# Interface changes in a minibinder against sensor protein KdpD

The starting design was a 68-residue minibinder modelled against the sensor protein KdpD from unclassified Bacillota, where it lay across a strand and the neighbouring helices. All structures and binding outcomes described here were computed, and none was measured.

Target sequence: MKNNISPASMQNHAHAQHIVMVCVTRQRTCARLIEAGEKTAAERGLPLHVVHAVKTGENFLGNELDGEALEYLFTAAQLVGGDLAVLRADDVEAALVDYAHAHDASVIVLGASPTGEGESFVMRMQRRLPHVKLEII

Starting design: QIEGYLSLLLIDPKTGEEYPVDVVLKKNYEEYKKLPKGRIIIYGYDTEKSFEEILKIFKENFKVYLLN

Modelled complex:
Amino acid sequence: MKNNISPASMQNHAHAQHIVMVCVTRQRTCARLIEAGEKTAAERGLPLHVVHAVKTGENFLGNELDGEALEYLFTAAQLVGGDLAVLRADDVEAALVDYAHAHDASVIVLGASPTGEGESFVMRMQRRLPHVKLEII
Amino acid sequence: QIEGYLSLLLIDPKTGEEYPVDVVLKKNYEEYKKLPKGRIIIYGYDTEKSFEEILKIFKENFKVYLLN
Repeated sequence: MKNNISPASMQNHAHAQHIVMVCVTRQRTCARLIEAGEKTAAERGLPLHVVHAVKTGENFLGNELDGEALEYLFTAAQLVGGDLAVLRADDVEAALVDYAHAHDASVIVLGASPTGEGESFVMRMQRRLPHVKLEII
Repeated sequence: QIEGYLSLLLIDPKTGEEYPVDVVLKKNYEEYKKLPKGRIIIYGYDTEKSFEEILKIFKENFKVYLLN
């Protein structure tokens, strides 16, 4: 794939380029996760996508104040020069898998218990994404 | 009909900080991702109901302006 032909900016969603995803779930752990994702993206020379998948009807980042959570996410993505995707879906795991496929993710950075069912979640994700490296922080 | 996406400018009423945001339904995402963008917000991945929810949350917390 010839990403060197892109006219404007490779960071502007170049279709053919792999990405590093960092999946954030709670506001208190975002900084640690994003920092790890930023390091991995830099090491691989790939764009970083900060992804927050939240079930329809639930608060963003587990924060009762949705505006505060969204402002936090917007600011955090700007600071690291990463893209931000907020996926509000009925099936969060399917949304994450679909996003990874759509962007040819090579690495997904996850917290140790991203959904409270740590091992089960990671095992399900790896089964659905067998060629993606999962980095547990 | 949403054949593409909504492009919005959200402005924090307390600070004046500006956030360009795109709102895209799952059914439109394959076409949307082909567009060169600096940042995206992908909302309503599953349903139109989710789209209405995020717009309401945006309007309750930000000044919201349509860019497209």

The binder's third strand ran beside target residues Val86 to Arg88. On one side, binder Leu10, Tyr19, Val21, Ile41 and Phe62 gathered around target Phe74, while the second helix covered target Phe60, Gly67 and Leu70. On the other, the first helix met target Asp98, Tyr99, Ala102 and His103.

Each candidate changed the parent sequence, meaning the best binder design up to that point, and its changes were carried forward only if it scored above that parent.

## Ser50Gln

Ser50Gln scored far below the parent sequence. In the binder's second helix, glutamine kept the serine's hydrogen bond to target Thr56, but the pose shifted, and binder Lys33, Arg39 and Tyr43 lost interactions with target Ala102, Gln78 and Arg88, respectively. The longer side chain may have been accommodated at the expense of distant contacts.

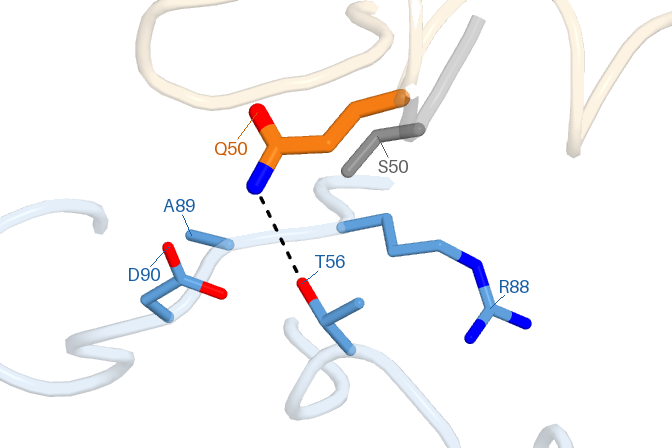
Ser50Gln is shown with the old side chain in gray, the new one in orange, and target Thr56, Arg88, Ala89 and Asp90 in blue. Here and below, any dashes link polar atoms that lie close in one sampled model; the discussion ignores those that don't recur across predictions.

## Asp12Asn

Asp12Asn was expected to help and was carried forward. The aspartate, on the binder's first strand, had placed a negative charge close to target Glu71. Asparagine, similar in size but neutral, rested against that glutamate and hydrogen-bonded to it. Replacing repulsion with a hydrogen bond probably outweighed some packing lost elsewhere.

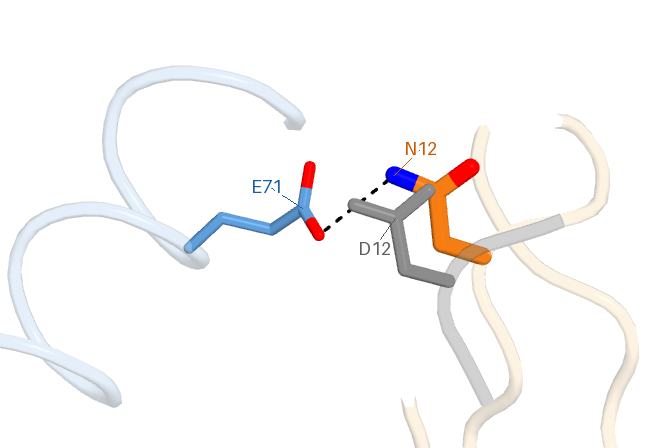
Asp12Asn is shown beside target Glu71.

## Gly44Ile

The Gly44Ile candidate scored far below the parent sequence. Glycine in the third strand had only grazed target Arg88. Isoleucine packed against it, but with the binder in a different pose, suggesting that this parent's arrangement could not absorb the added bulk.

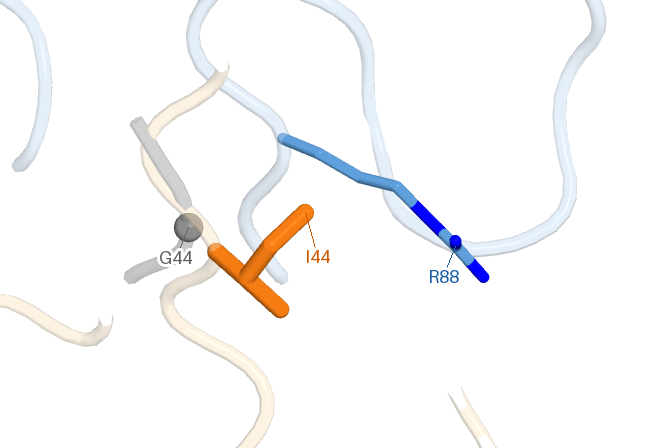
Gly44Ile appears with target Arg88.

## Ile54Ala

Ile54Ala was expected to hurt. The isoleucine had reached from the second helix to target Arg88, whereas alanine found no lasting contact. The salt bridge from binder Glu53 to that arginine also disappeared, so the larger side chain may have helped to position it.

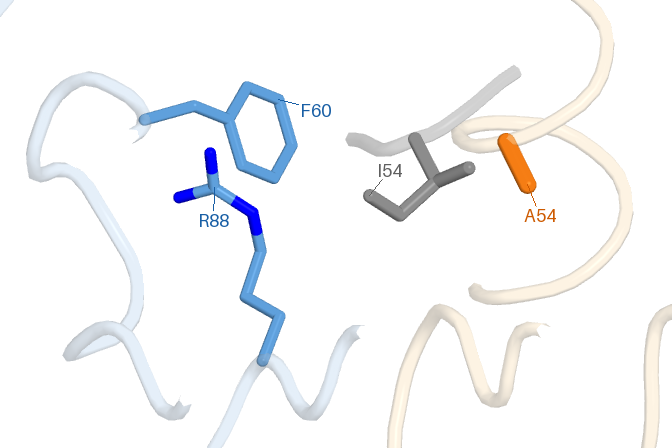
Ile54Ala is drawn with target Phe60 and Arg88.

## Asn61Leu

With Asn61Leu, the design scored far below the parent sequence. The asparagine, late in the second helix, had lain against target Gly67. Leucine may have suited that close approach poorly, but the candidate could not be placed reliably enough to tell.

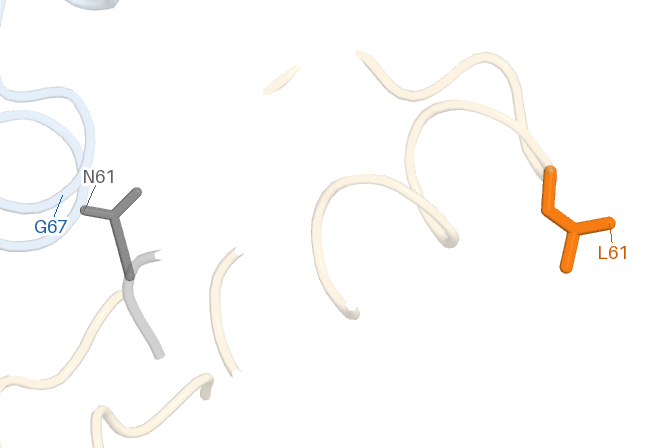
Asn61Leu is overlaid on the earlier pose near target Gly67.

## Phe58Trp

Phe58Trp was expected to hurt considerably. Phenylalanine in the second helix had packed against target Leu70, which tryptophan, despite its size, scarcely reached. The shape of the ring seemed to matter more than added hydrophobic surface.

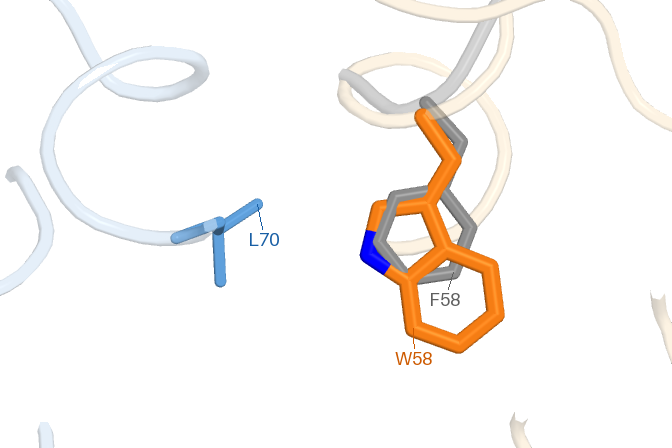
Phe58Trp is shown with target Leu70.

## Tyr45Ser

Tyr45Ser scored far below the parent sequence. This third-strand tyrosine had paired its backbone with target Arg88, covered Ala89, Ala94 and Ala95, and hydrogen-bonded to Asp98. The serine candidate had no dependable pose, perhaps because a short polar side chain could not replace the ring's packing or reach.

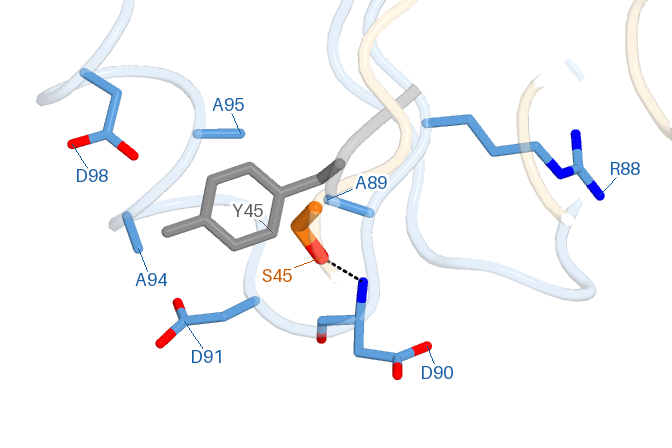
Tyr45Ser appears among target residues including Arg88, Ala89, Ala94, Ala95 and Asp98.

## Lys33Ala

The Lys33Ala candidate scored below the parent sequence. Lysine in the first helix had hydrogen-bonded to the backbone of target Ala102. Alanine touched target His103 instead, and binder Tyr29 gained contact with target Tyr99, but this packing apparently did not repay the lost bond.

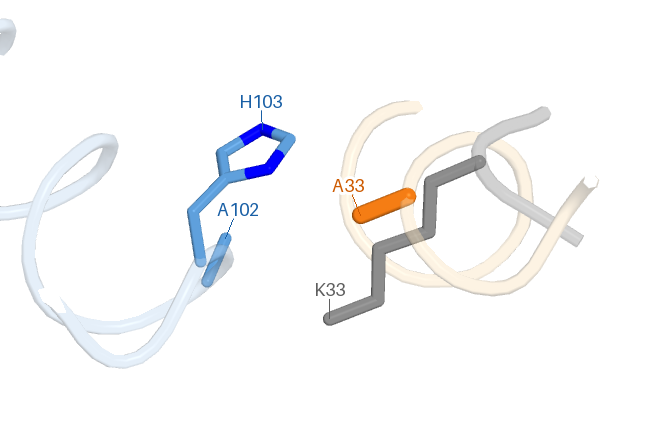
Lys33Ala is drawn beside target Ala102 and His103.

## Ile40Lys + Tyr45Phe + Phe62Tyr

Together, Ile40Lys + Tyr45Phe + Phe62Tyr were expected to hurt greatly. In the binder's loops, Ile40 had contacted target Phe74 and Leu84, and Phe62 had contacted target Gly67, Leu70 and Glu71. Both positions became more polar, while binder Tyr45 lost the hydroxyl suited to bonding with target Asp98. The resulting pose was uncertain, and no single change could be blamed.

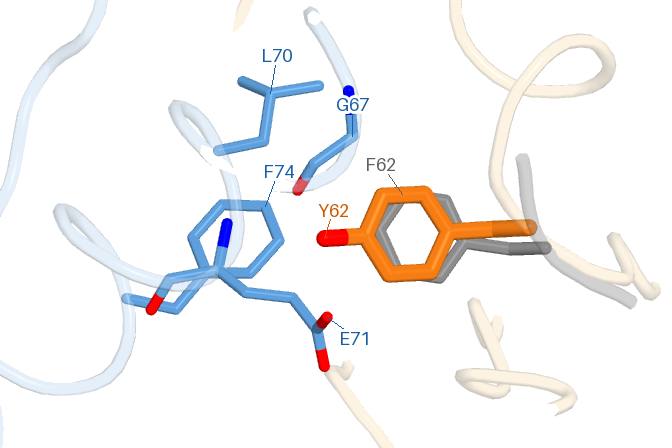
Phe62Tyr is overlaid on the earlier pose with target Gly67, Leu70, Glu71 and Phe74.

## Glu53Lys

The charge reversal Glu53Lys scored far below the parent sequence. From the second helix, glutamate had formed a salt bridge with target Arg88 and a hydrogen bond to the backbone of target Gly57. Lysine kept neither, plausibly because the arginine repelled it.

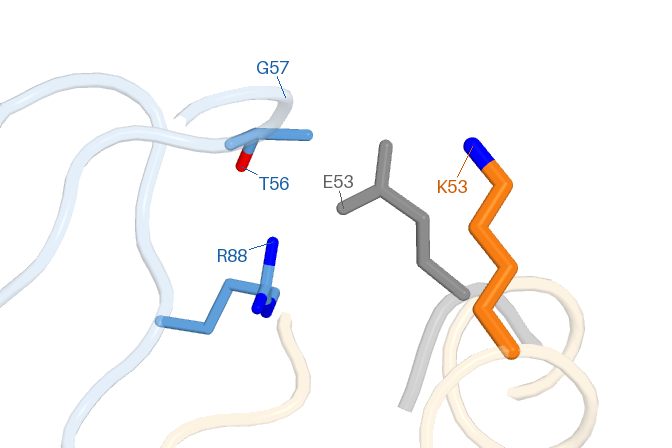
Glu53Lys is shown with target Thr56, Gly57 and Arg88.

## Tyr29Ile

Tyr29Ile was expected to hurt substantially. The first-helix tyrosine had rested on target Ala102 and His103 and hydrogen-bonded to the histidine. Isoleucine, shorter and without a hydroxyl, made no stable contact. Binder Asn12 and Tyr19 also lost interactions with target Glu71, suggesting an effect across the interface.

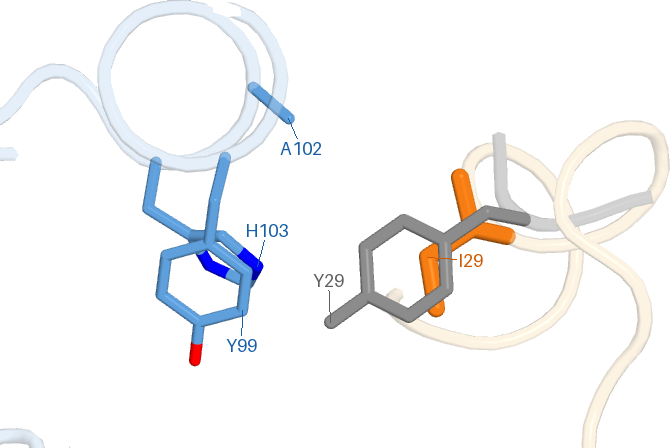
Tyr29Ile appears with target Tyr99, Ala102 and His103.

## Leu10Tyr + Tyr19His + Tyr29Lys

The combination Leu10Tyr + Tyr19His + Tyr29Lys scored far below the parent sequence. Leu10 and Tyr19, on the binder's first two strands, had packed against target Phe74, while binder Tyr19 and Tyr29 had hydrogen-bonded to target Glu71 and His103, respectively. No reliable pose emerged, possibly because both flanks were disturbed, although the individual effects could not be separated.

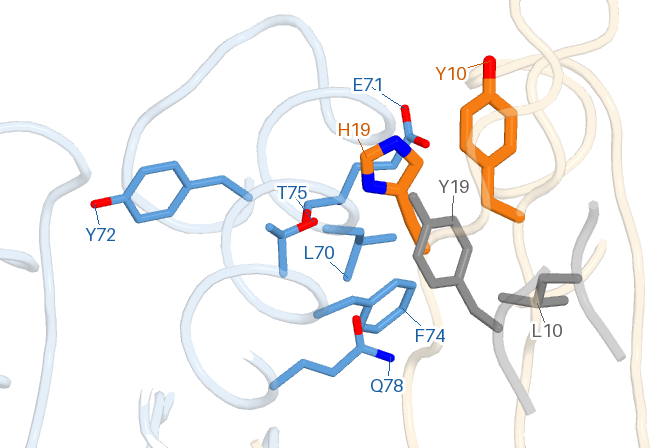
Tyr19His and Leu10Tyr are overlaid on the earlier pose near target Glu71, Phe74, Thr75 and Gln78.

## Ile40Lys + Ile42Thr + Ser50Gln

Ile40Lys + Ile42Thr + Ser50Gln scored above the parent sequence, and all three changes were retained. The isoleucines had packed against target Phe74, Leu84 and Val86. Now binder Lys40, in the loop, used its backbone to bond with target Asp83 and Leu84, and binder Thr42 paired backbones with target Leu84 and Val86, as adjacent strands do in a sheet. Binder Gln50 hydrogen-bonded to target Thr56 and lay against Arg88, both of which serine had only brushed in the parent.

The closer strand pairing may have explained the gain, but no change could take sole credit. Ser50Gln had been expected to hurt when made alone, so its effect probably depended on the surrounding sequence.

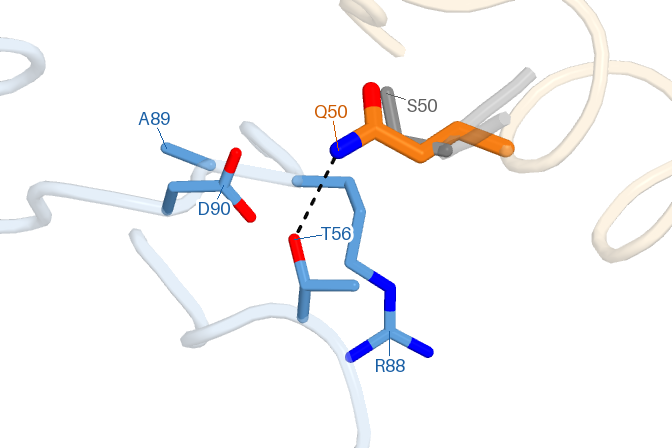
Ser50Gln is drawn with target Thr56, Arg88, Ala89 and Asp90.

## Gly44Ile

Applied to the new parent sequence, Gly44Ile was expected to help and was kept. The glycine already shared backbone hydrogen bonds with target Val86 and Arg88. Isoleucine preserved them and added packing against target Leu87 and Tyr99, while binder Lys26 gained a salt bridge to target Asp98. The same change had earlier scored far below its parent, so the newly paired strand probably directed the side chain toward a hydrophobic surface with room for it.

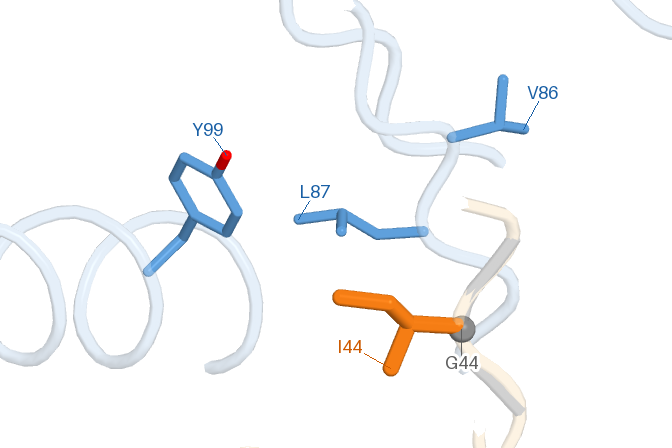
Gly44Ile is shown with target Val86, Leu87 and Tyr99.

## Tyr19Val

Tyr19Val scored about level with the parent sequence and was not adopted. Valine on the second strand kept contact with target Phe74 but gave up the tyrosine's hydrogen bonds to target Glu71 and Thr75. A new salt bridge from binder Lys14 to target Glu71 may have compensated.

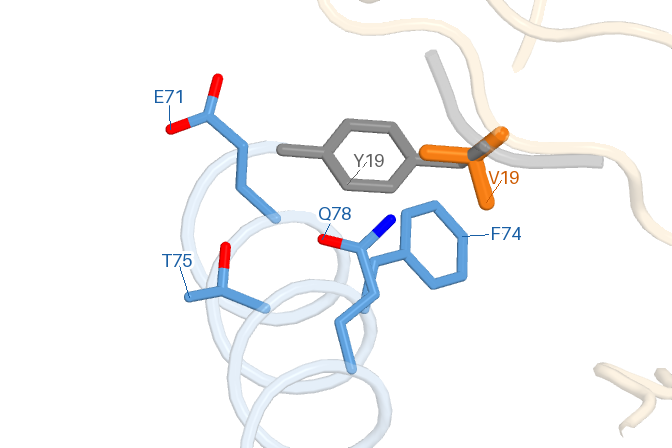
Tyr19Val appears with target Glu71, Phe74, Thr75 and Gln78.

## Tyr29Phe + Ile41Arg + Glu53Tyr

Tyr29Phe + Ile41Arg + Glu53Tyr was expected to hurt severely. These changes removed the hydroxyl that bonded to target His103, put a charge where the third strand had packed against target Phe74 and Leu84, and removed the acidic partner of target Arg88. Any of them could have contributed, and the pose was too uncertain to distinguish among them.

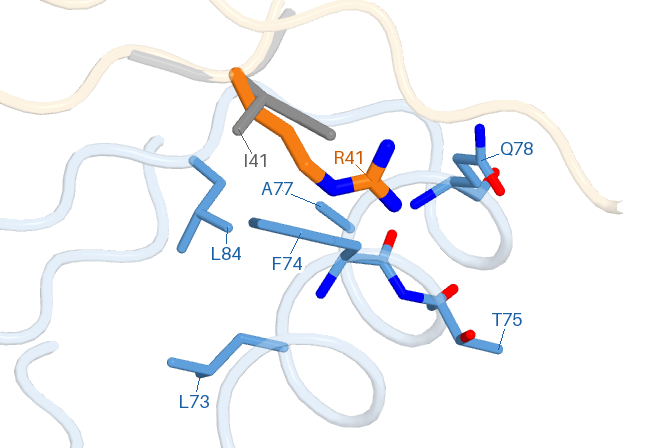
Ile41Arg is overlaid on the earlier pose among target residues including Phe74, Gln78 and Leu84.

## Lys40Trp

Lys40Trp was expected neither to help nor to hurt, so lysine stayed. Tryptophan preserved the loop's backbone bond to target Leu84 and added contact with target Gln78, while binder Tyr43 lost its hydrogen bond to target Arg88. The backbone seemed to matter more here than the side chain.

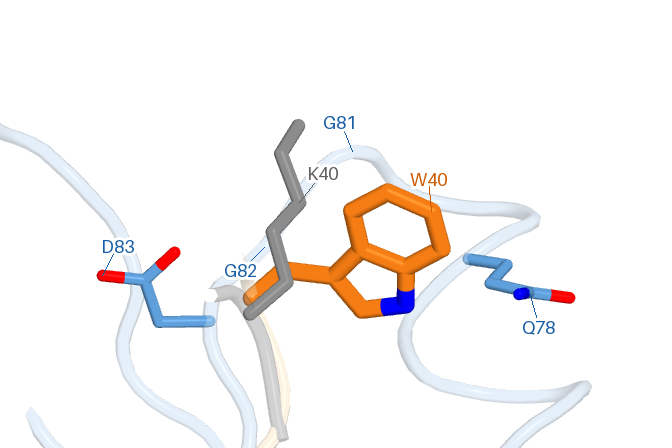
Lys40Trp is drawn with target Gln78, Gly81, Gly82 and Asp83.

## Tyr43Leu

The Tyr43Leu candidate scored much like the parent sequence and was set aside. The third-strand tyrosine had contacted target Phe60, Val86 and Arg88, of which leucine retained only Val86. New contacts from the binder's second helix to target Thr56 and Gly57 may have offset the loss.

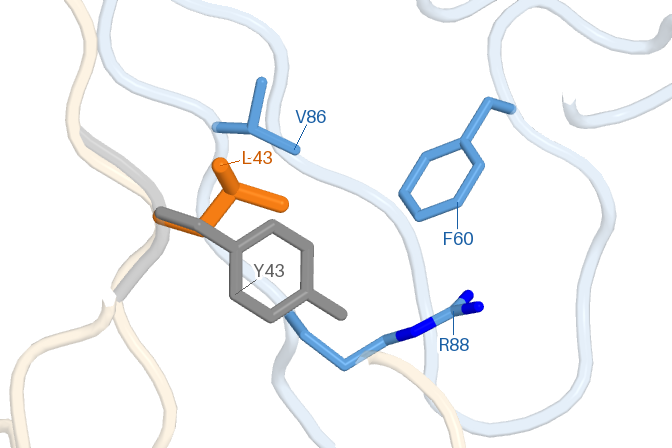
Tyr43Leu is shown with target Phe60, Val86 and Arg88.

## Glu18Val

Glu18Val scored far below the parent sequence. The second-strand glutamate had made only glancing contact with target Gln78. In a different pose, valine paired its backbone with target Leu84 and packed along Leu84 to Val86. Valine favors strands and may have encouraged a competing pairing with the stretch previously held by the binder's third strand.

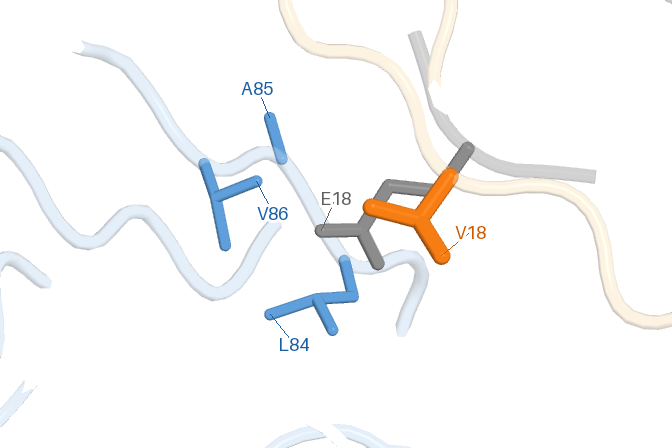
Glu18Val appears with target Leu84, Ala85 and Val86, with the old binder overlaid on the new pose.

## Asp12Asn + Ile40Lys + Ile42Thr + Gly44Ile + Ser50Gln

The best design carried these five changes, scored far above the starting design and had a confidently predicted interface.

Final design: QIEGYLSLLLINPKTGEEYPVDVVLKKNYEEYKKLPKGRKITYIYDTEKQFEEILKIFKENFKVYLLN

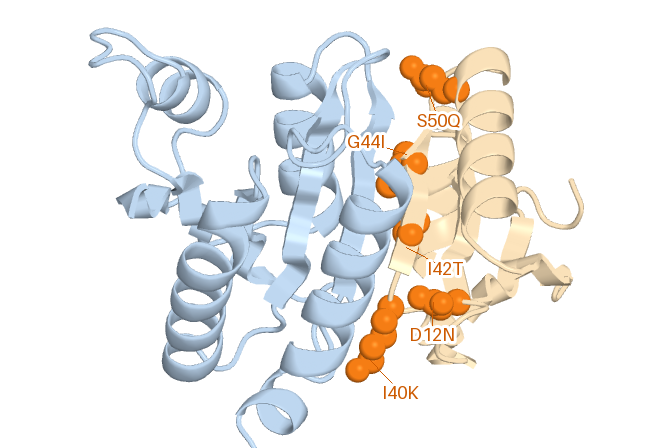
The whole final complex is shown with the target in pale blue, the binder in pale orange and the side chains that differ from the start as orange spheres.

The predictions favored a binder that paired its backbone at positions 40, 42 and 44 with target Leu84, Val86 and Arg88. Once that pairing existed, they favored isoleucine at position 44 against target Leu87 and Tyr99. Hydrophobic side chains at binder positions 10, 21, 41 and 62 surrounded target Phe74, and isoleucine at 54 and phenylalanine at 58 were preferred to the alternatives tried. The favored polar partners were a neutral amide at position 12 for target Glu71, an acid at 53 for target Arg88, tyrosine at 29 for target His103 and lysine at 33 for the backbone of target Ala102.

Binder positions 19, 40 and 43 tolerated single changes that kept their contacts with target Phe74, Leu84 and Val86, respectively. The predictions disfavored like charges near target Glu71 or Arg88, shrinking binder Tyr29, Tyr45 or Ile54, enlarging binder Phe58, and placing valine at position 18 or leucine at 61. These preferences belonged to the parent sequences in which they were tested, since the same side chain could be expected to hurt or to help as the interface around it changed.